# Nanobody substitutions against a YahF/FdrA-like protein

The target is a YahF/FdrA-like protein from Enterobacteriaceae.

Target sequence: MSIRIVVKKNTYFDSVSLMSISTRANKLDGVEQAFVAMATEMNKGVLKNLGLLTPELEEAKSGDLMIVIKGASEAANDQTLVAIEDLFTHKEQGGSMKRAMPRLPVRRSMFLTATWR

Starting nanobody (the binder), numbered sequentially along the chain: QVQLVESGGGSVQPGESLRLSCQASGRLSSNAPMAWYRQAPGKQRELVARIYGEGEREYGDSAWGRFTISRDNTRNTVYLQMTSLNVEDTAVYYCNGRQYSARNPDEAYEYWGRGTQVTVSS

All structures and binding outcomes here are computed predictions, not assay measurements.

## CDR2 and the target's N-terminal strand

The first variant carries Arg57Val. In the binder's CDR2, Arg57 pairs backbone to backbone with target Ile5 and rests against target Glu56. The substitution is predicted to be beneficial, making this the best design so far. In a shifted arrangement, Val57 keeps those contacts and also packs against Ile5, while binder Tyr59 gains packing with target Glu56. Valine probably fits because its branched, nonpolar side chain suits both a strand and an isoleucine neighbour.

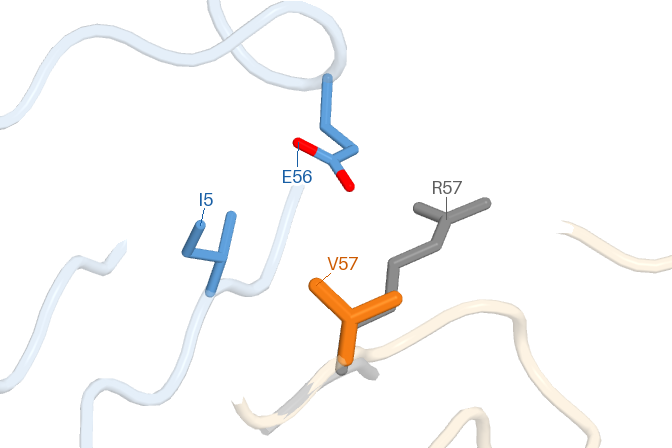
Arg57Val beside target Ile5 and Glu56, with the old side chain gray, the new one orange and target residues blue. These views use one predicted model apiece and draw its polar contacts as dashes; some don't hold up in repeat predictions, and the text doesn't count them.

Glu56Gly removes a binder side chain that lies against target Val6 and forms a salt bridge with target Arg107. The modelled interaction gets weaker, so Glu56 stays. The nanobody docks differently, with Gly56 only grazing target Tyr12 and Phe13. Lost side-chain contacts and a more flexible backbone may both contribute.

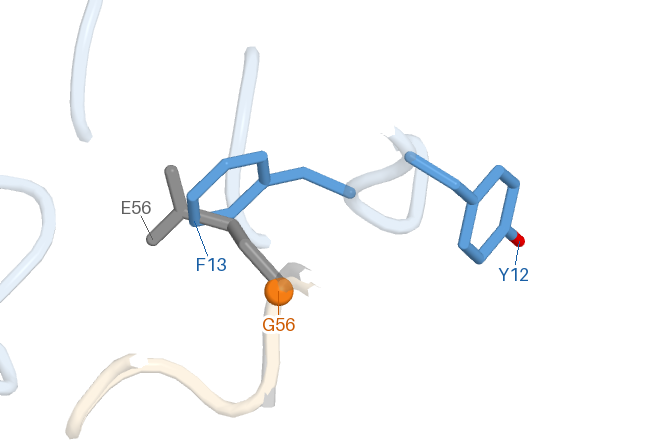
Glu56Gly near target Tyr12 and Phe13, with the old binder laid onto the new pose.

The next variant combines Glu56Gln with Tyr100Glu in CDR3, where the tyrosine leans on target Arg107. The pair is predicted to be advantageous, and both substitutions carry forward. Gln56 keeps the Val6 packing without the salt bridge, and Glu100 has no stable partner. Position 56 thus appears not to need a charge, but the contacts do not explain the gain or show which substitution supplies it.

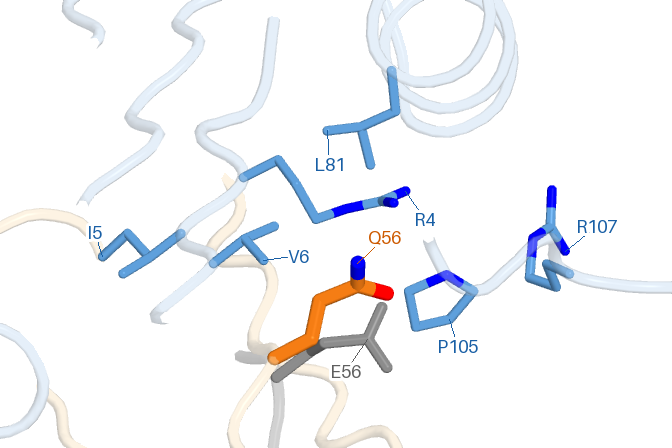
Glu56Gln with target residues including Arg4, Val6 and Arg107.

Glu58Asn shortens a well-connected binder residue. Glu58 hydrogen-bonds to target Ser2 and Asn77, forms a salt bridge with Arg4, and packs against Ser2, Ile3, Arg4 and Glu74. The change is predicted to be neutral and is not kept. Asn58 loses the salt bridge and some packing but preserves the hydrogen bonds, and binder Tyr59 gains a backbone hydrogen bond to target Ser2. These polar contacts may make up for the missing charge.

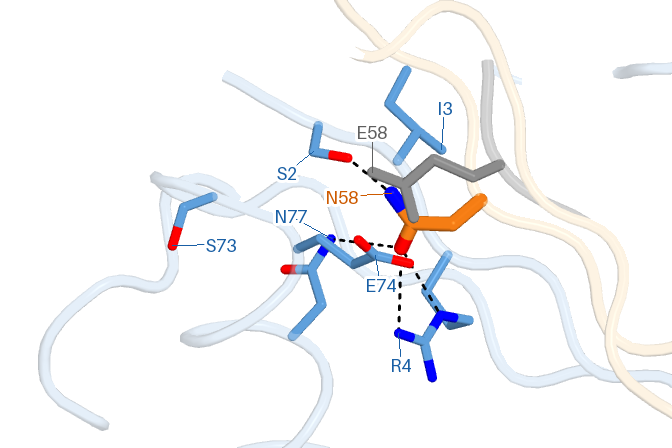
Glu58Asn among target residues including Ser2, Arg4, Glu74 and Asn77.

Ala32Val alters a CDR1 residue with no steady target contact, while Val57Thr replaces the valine lying against target Ile5 and Glu56. Together they are predicted to be deleterious, and neither is kept. Val32 finds no partner. Thr57 retains the backbone pairing and hydrogen-bonds to target Glu56, but loses its Ile5 packing, and binder Tyr59 stops packing against that glutamate. Threonine resembles valine in shape, so the result suggests that nonpolar character matters here, although Val32 could share the blame.

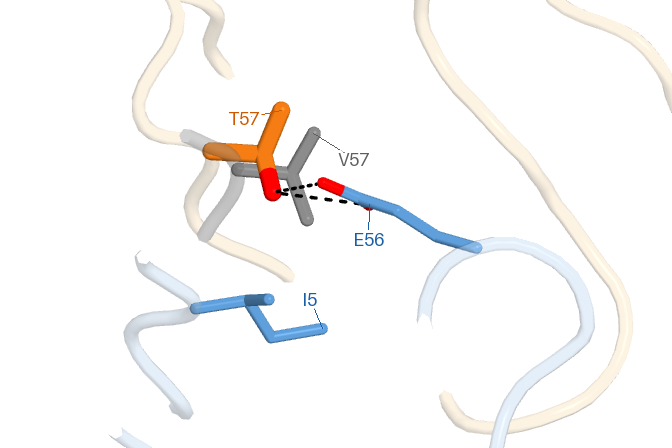
Val57Thr beside target Ile5 and Glu56.

## Across the three CDR loops

Asn31Leu changes another CDR1 residue that has no lasting contact with the target. The modelled interaction is about as strong as before, and Asn31 stays. Leucine makes no steady contact either, so its nonpolar surface presumably has nothing to bury against.

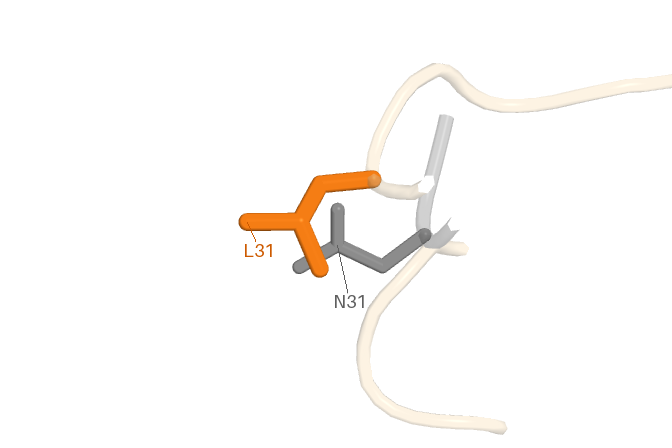
Asn31Leu, with no target residue close enough to be drawn.

Arg50Tyr, Glu58Val and Tyr109Trp come together. Binder Arg50 forms a salt bridge with target Glu74 but also sits near the like-charged Arg107. Binder Glu58 holds its polar network with target Ser2, Arg4 and Asn77, and CDR3's Tyr109 touches target Leu112. The variant is predicted to be severely damaging and is dropped. No reliable binding arrangement emerges. Removing the salt bridges is a plausible cause, especially as valine, unlike asparagine, cannot supply side-chain hydrogen bonds at 58. The bulkier Trp109 may also contribute.

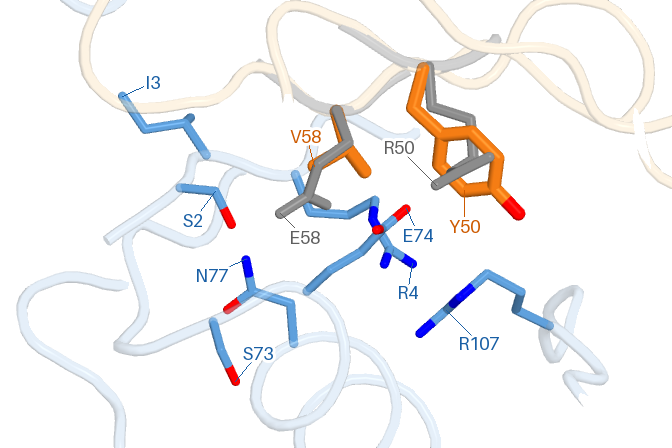
Glu58Val and Arg50Tyr laid onto the earlier design's pose, near target Ser2, Arg4, Glu74, Asn77 and Arg107.

Asp106Lys, Glu107Pro and Ala108Glu rewrite a stretch of CDR3. Binder Asp106 brushes target Arg108, while binder Glu107 packs against target Met110 and binder Ala108 pairs with that methionine's backbone. The set is predicted to be tolerated, with no clear gain, and is not adopted. None of the new residues holds a steady contact, which suggests that this stretch contributes little.

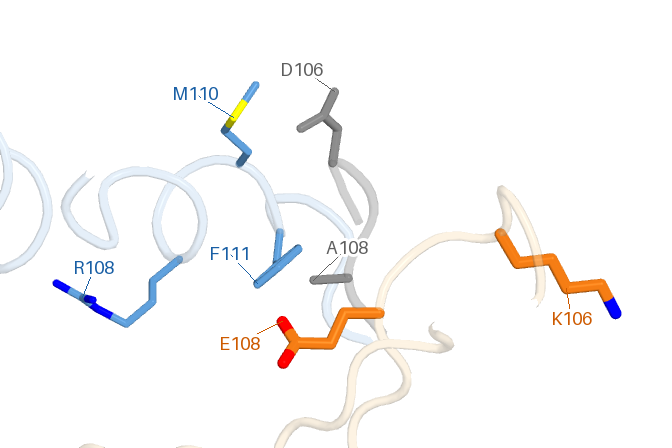
Ala108Glu and Asp106Lys near target Arg108, Met110 and Phe111.

Val57Ala trims the side chain against target Ile5. It comes with Tyr109Phe and Glu110Lys, at CDR3 residues that touch target Leu112 and Phe111 respectively. The modelled interaction gets much weaker, leaving the best design so far unchanged. The complex is too uncertain to read contacts from. Alanine would offer Ile5 less surface, but the lost hydroxyl and reversed charge in CDR3 are possible causes too.

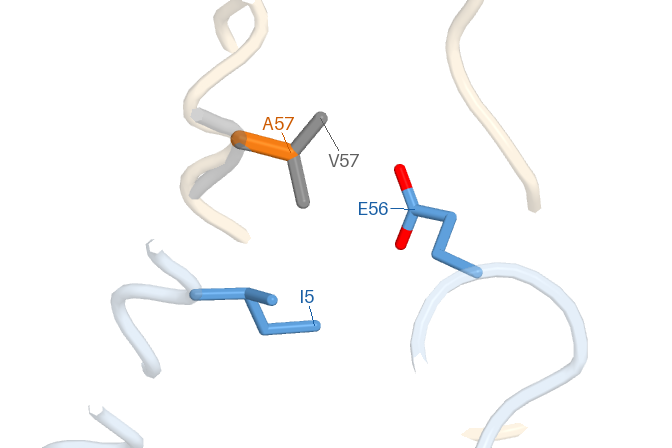
Val57Ala beside target Ile5 and Glu56.

Next come Gly55Pro in CDR2 and Arg98Trp and Glu100Gln in CDR3. Binder Gly55 and Glu100 have no steady target contacts, and Arg98 lies close to the positive charge of target Arg107. The combination is predicted to be strongly deleterious and is discarded. The nanobody has no dependable placement, so any relief of charge repulsion is evidently not enough. Proline might distort the CDR2 turn, or tryptophan might crowd its neighbours.

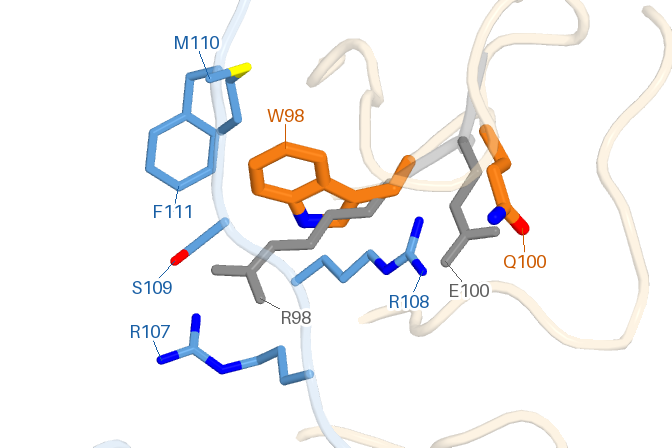
Arg98Trp and Glu100Gln laid onto the earlier design's pose, near target Arg107 through Phe111.

Asn31Leu, Ala32Val and Pro33Ser change consecutive CDR1 residues, none in steady contact with the target. The modelled interaction gets stronger, and this becomes the best design so far. CDR1 now meets a loop near the target's C-terminus. Leu31 pairs backbone to backbone with target Met110 and packs against Phe111, Val32 rests on target Arg107, and Ser33 lightly touches Met110. Binder Leu28 and Ser29 gain backbone hydrogen bonds to target Ser109, and Leu28 also reaches Phe111.

Since Asn31Leu alone was neutral, its contacts seem to depend on its neighbours. Replacing the rigid proline may let CDR1 reshape, though no variant tests Pro33Ser alone.

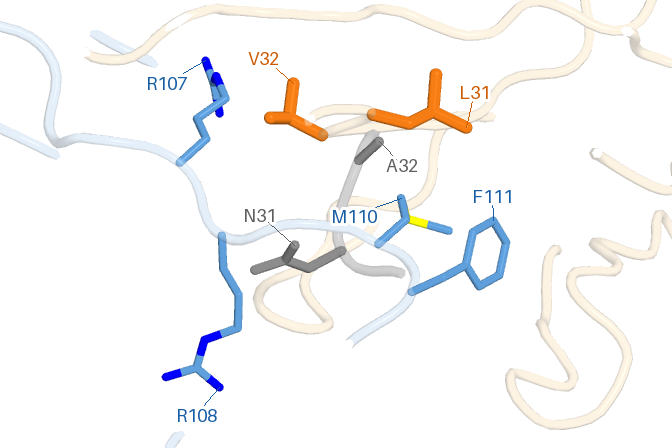
Asn31Leu and Ala32Val near target Arg107, Met110 and Phe111, with the old binder laid onto the new pose.

## CDR1 and CDR2 at the target's loop and strand

Ile51Val and Tyr59Glu both fall in CDR2. Ile51 only grazes target Met110, whereas Tyr59 pairs with the backbone of target Ile3, packs against Ile5 and Glu56, and hydrogen-bonds to that glutamate. The prediction is that the pair is highly damaging, so it is set aside. No credible complex results. Glu59 is the likelier cause, as it would remove the aromatic ring and put a negative charge beside target Glu56, but Val51 cannot be ruled out.

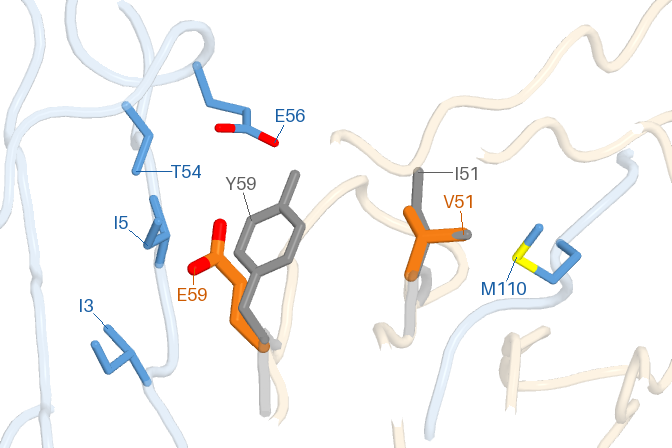
Tyr59Glu and Ile51Val laid onto the earlier design's pose, near target Ile3, Ile5, Glu56 and Met110.

Leu31Ile, Val57Ala and Tyr59Lys reach both surfaces. Binder Leu31 contacts target Met110 and Phe111, while Val57 and Tyr59 pair with the target strand and cover Ile5. Predicted binding is far weaker, and the variant is not kept. Its docking is unresolved. Lysine could complement target Glu56, yet neither charged replacement at 59 appears in a favorable variant, hinting that the ring matters. Reduced packing at 57 or isoleucine's branching at 31 could also be responsible.

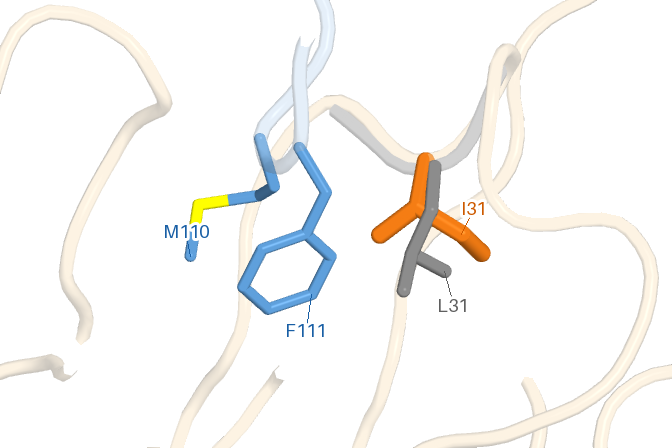
Leu31Ile laid onto the earlier design's pose, beside target Met110 and Phe111.

Ser29Asn changes a CDR1 residue with a backbone hydrogen bond to target Ser109. It is predicted to be neutral, and serine stays. Asn29 keeps the bond, as expected for a contact made through the main chain, although binder Gln56 loses packing against target Arg4.

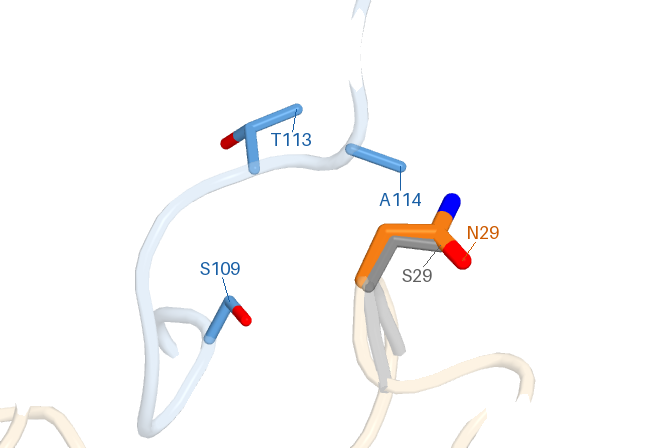
Ser29Asn near target Ser109, Thr113 and Ala114.

Val32Ala restores the original residue where the binder's valine rests on target Arg107. The reversal is predicted to be tolerated but brings no advantage, so Val32 remains. Ala32 just brushes target Met110. Binder Tyr37 gains a hydrogen bond to target Glu74 as Tyr52 loses its own, and binder Glu54 stops packing against target Arg108. The earlier CDR1 gain therefore probably rests on Ser33, alone or with Leu31.

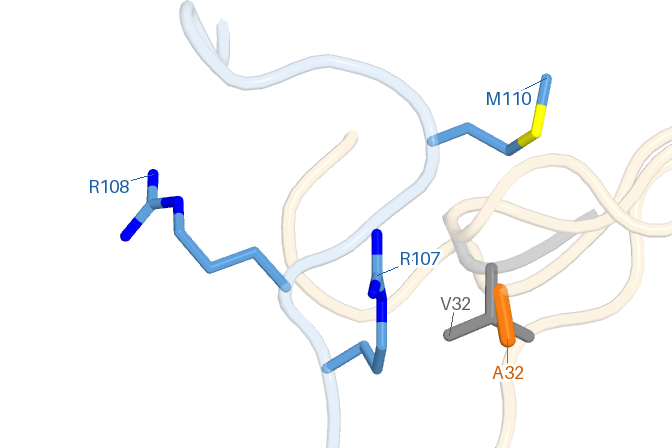
Val32Ala near target Arg107, Arg108 and Met110.

Leu28Val, Met34Phe and Gln56Tyr alter side chains that all touch the target. Binder Leu28 and Met34 pack against target Phe111, with Met34 also touching Met110. Binder Gln56 hydrogen-bonds to target Arg4 and lies against Arg4 and Val6. The modelled interaction weakens sharply, and the variant is dropped. No trustworthy arrangement is found. Valine may be too short to reach Phe111, or the new rings too bulky, but their effects cannot be separated.

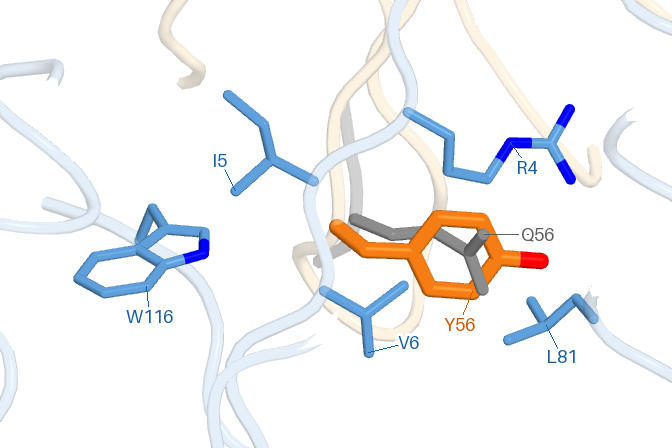
Gln56Tyr with target residues including Arg4, Ile5 and Val6.

## The whole interface

The best design overall carries Asn31Leu, Ala32Val, Pro33Ser, Glu56Gln, Arg57Val and Tyr100Glu. It is predicted to bind far better than the starting nanobody, with a confidently modelled interface.

Final sequence: QVQLVESGGGSVQPGESLRLSCQASGRLSSLVSMAWYRQAPGKQRELVARIYGEGQVEYGDSAWGRFTISRDNTRNTVYLQMTSLNVEDTAVYYCNGRQESARNPDEAYEYWGRGTQVTVSS

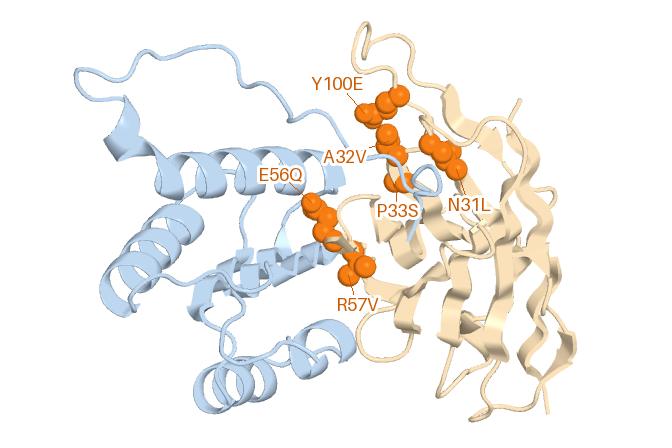
The whole final complex, with the target pale blue, the binder pale orange and side chains that differ from the start as orange spheres.

The predictions favor a binder whose CDR2 pairs with the target's N-terminal strand through the backbones of positions 57 and 59. Valine at 57 and tyrosine at 59 cover target Ile5, alongside framework Trp64, which no variant changes. Position 56 suits a medium-length polar side chain such as glutamine, and position 58 accepts glutamate or asparagine to hydrogen-bond with target Ser2 and Asn77. Binder Arg50 supplies a positive partner for target Glu74.

They also favor a CDR1 that makes backbone hydrogen bonds with target Ser109 and Met110. Binder Leu28, Leu31 and Met34 place aliphatic side chains around target Phe111, with serine rather than proline at 33. Binder positions 29 and 32 appear permissive, as did 106 to 108 before CDR1 engaged.

The clearest thing to avoid is glycine at 56. Combined variants also argue, less directly, against threonine or alanine at 57, a charge at 59, removing the polar partners at 50 and 58 together, and changing side-chain shapes around target Phe111.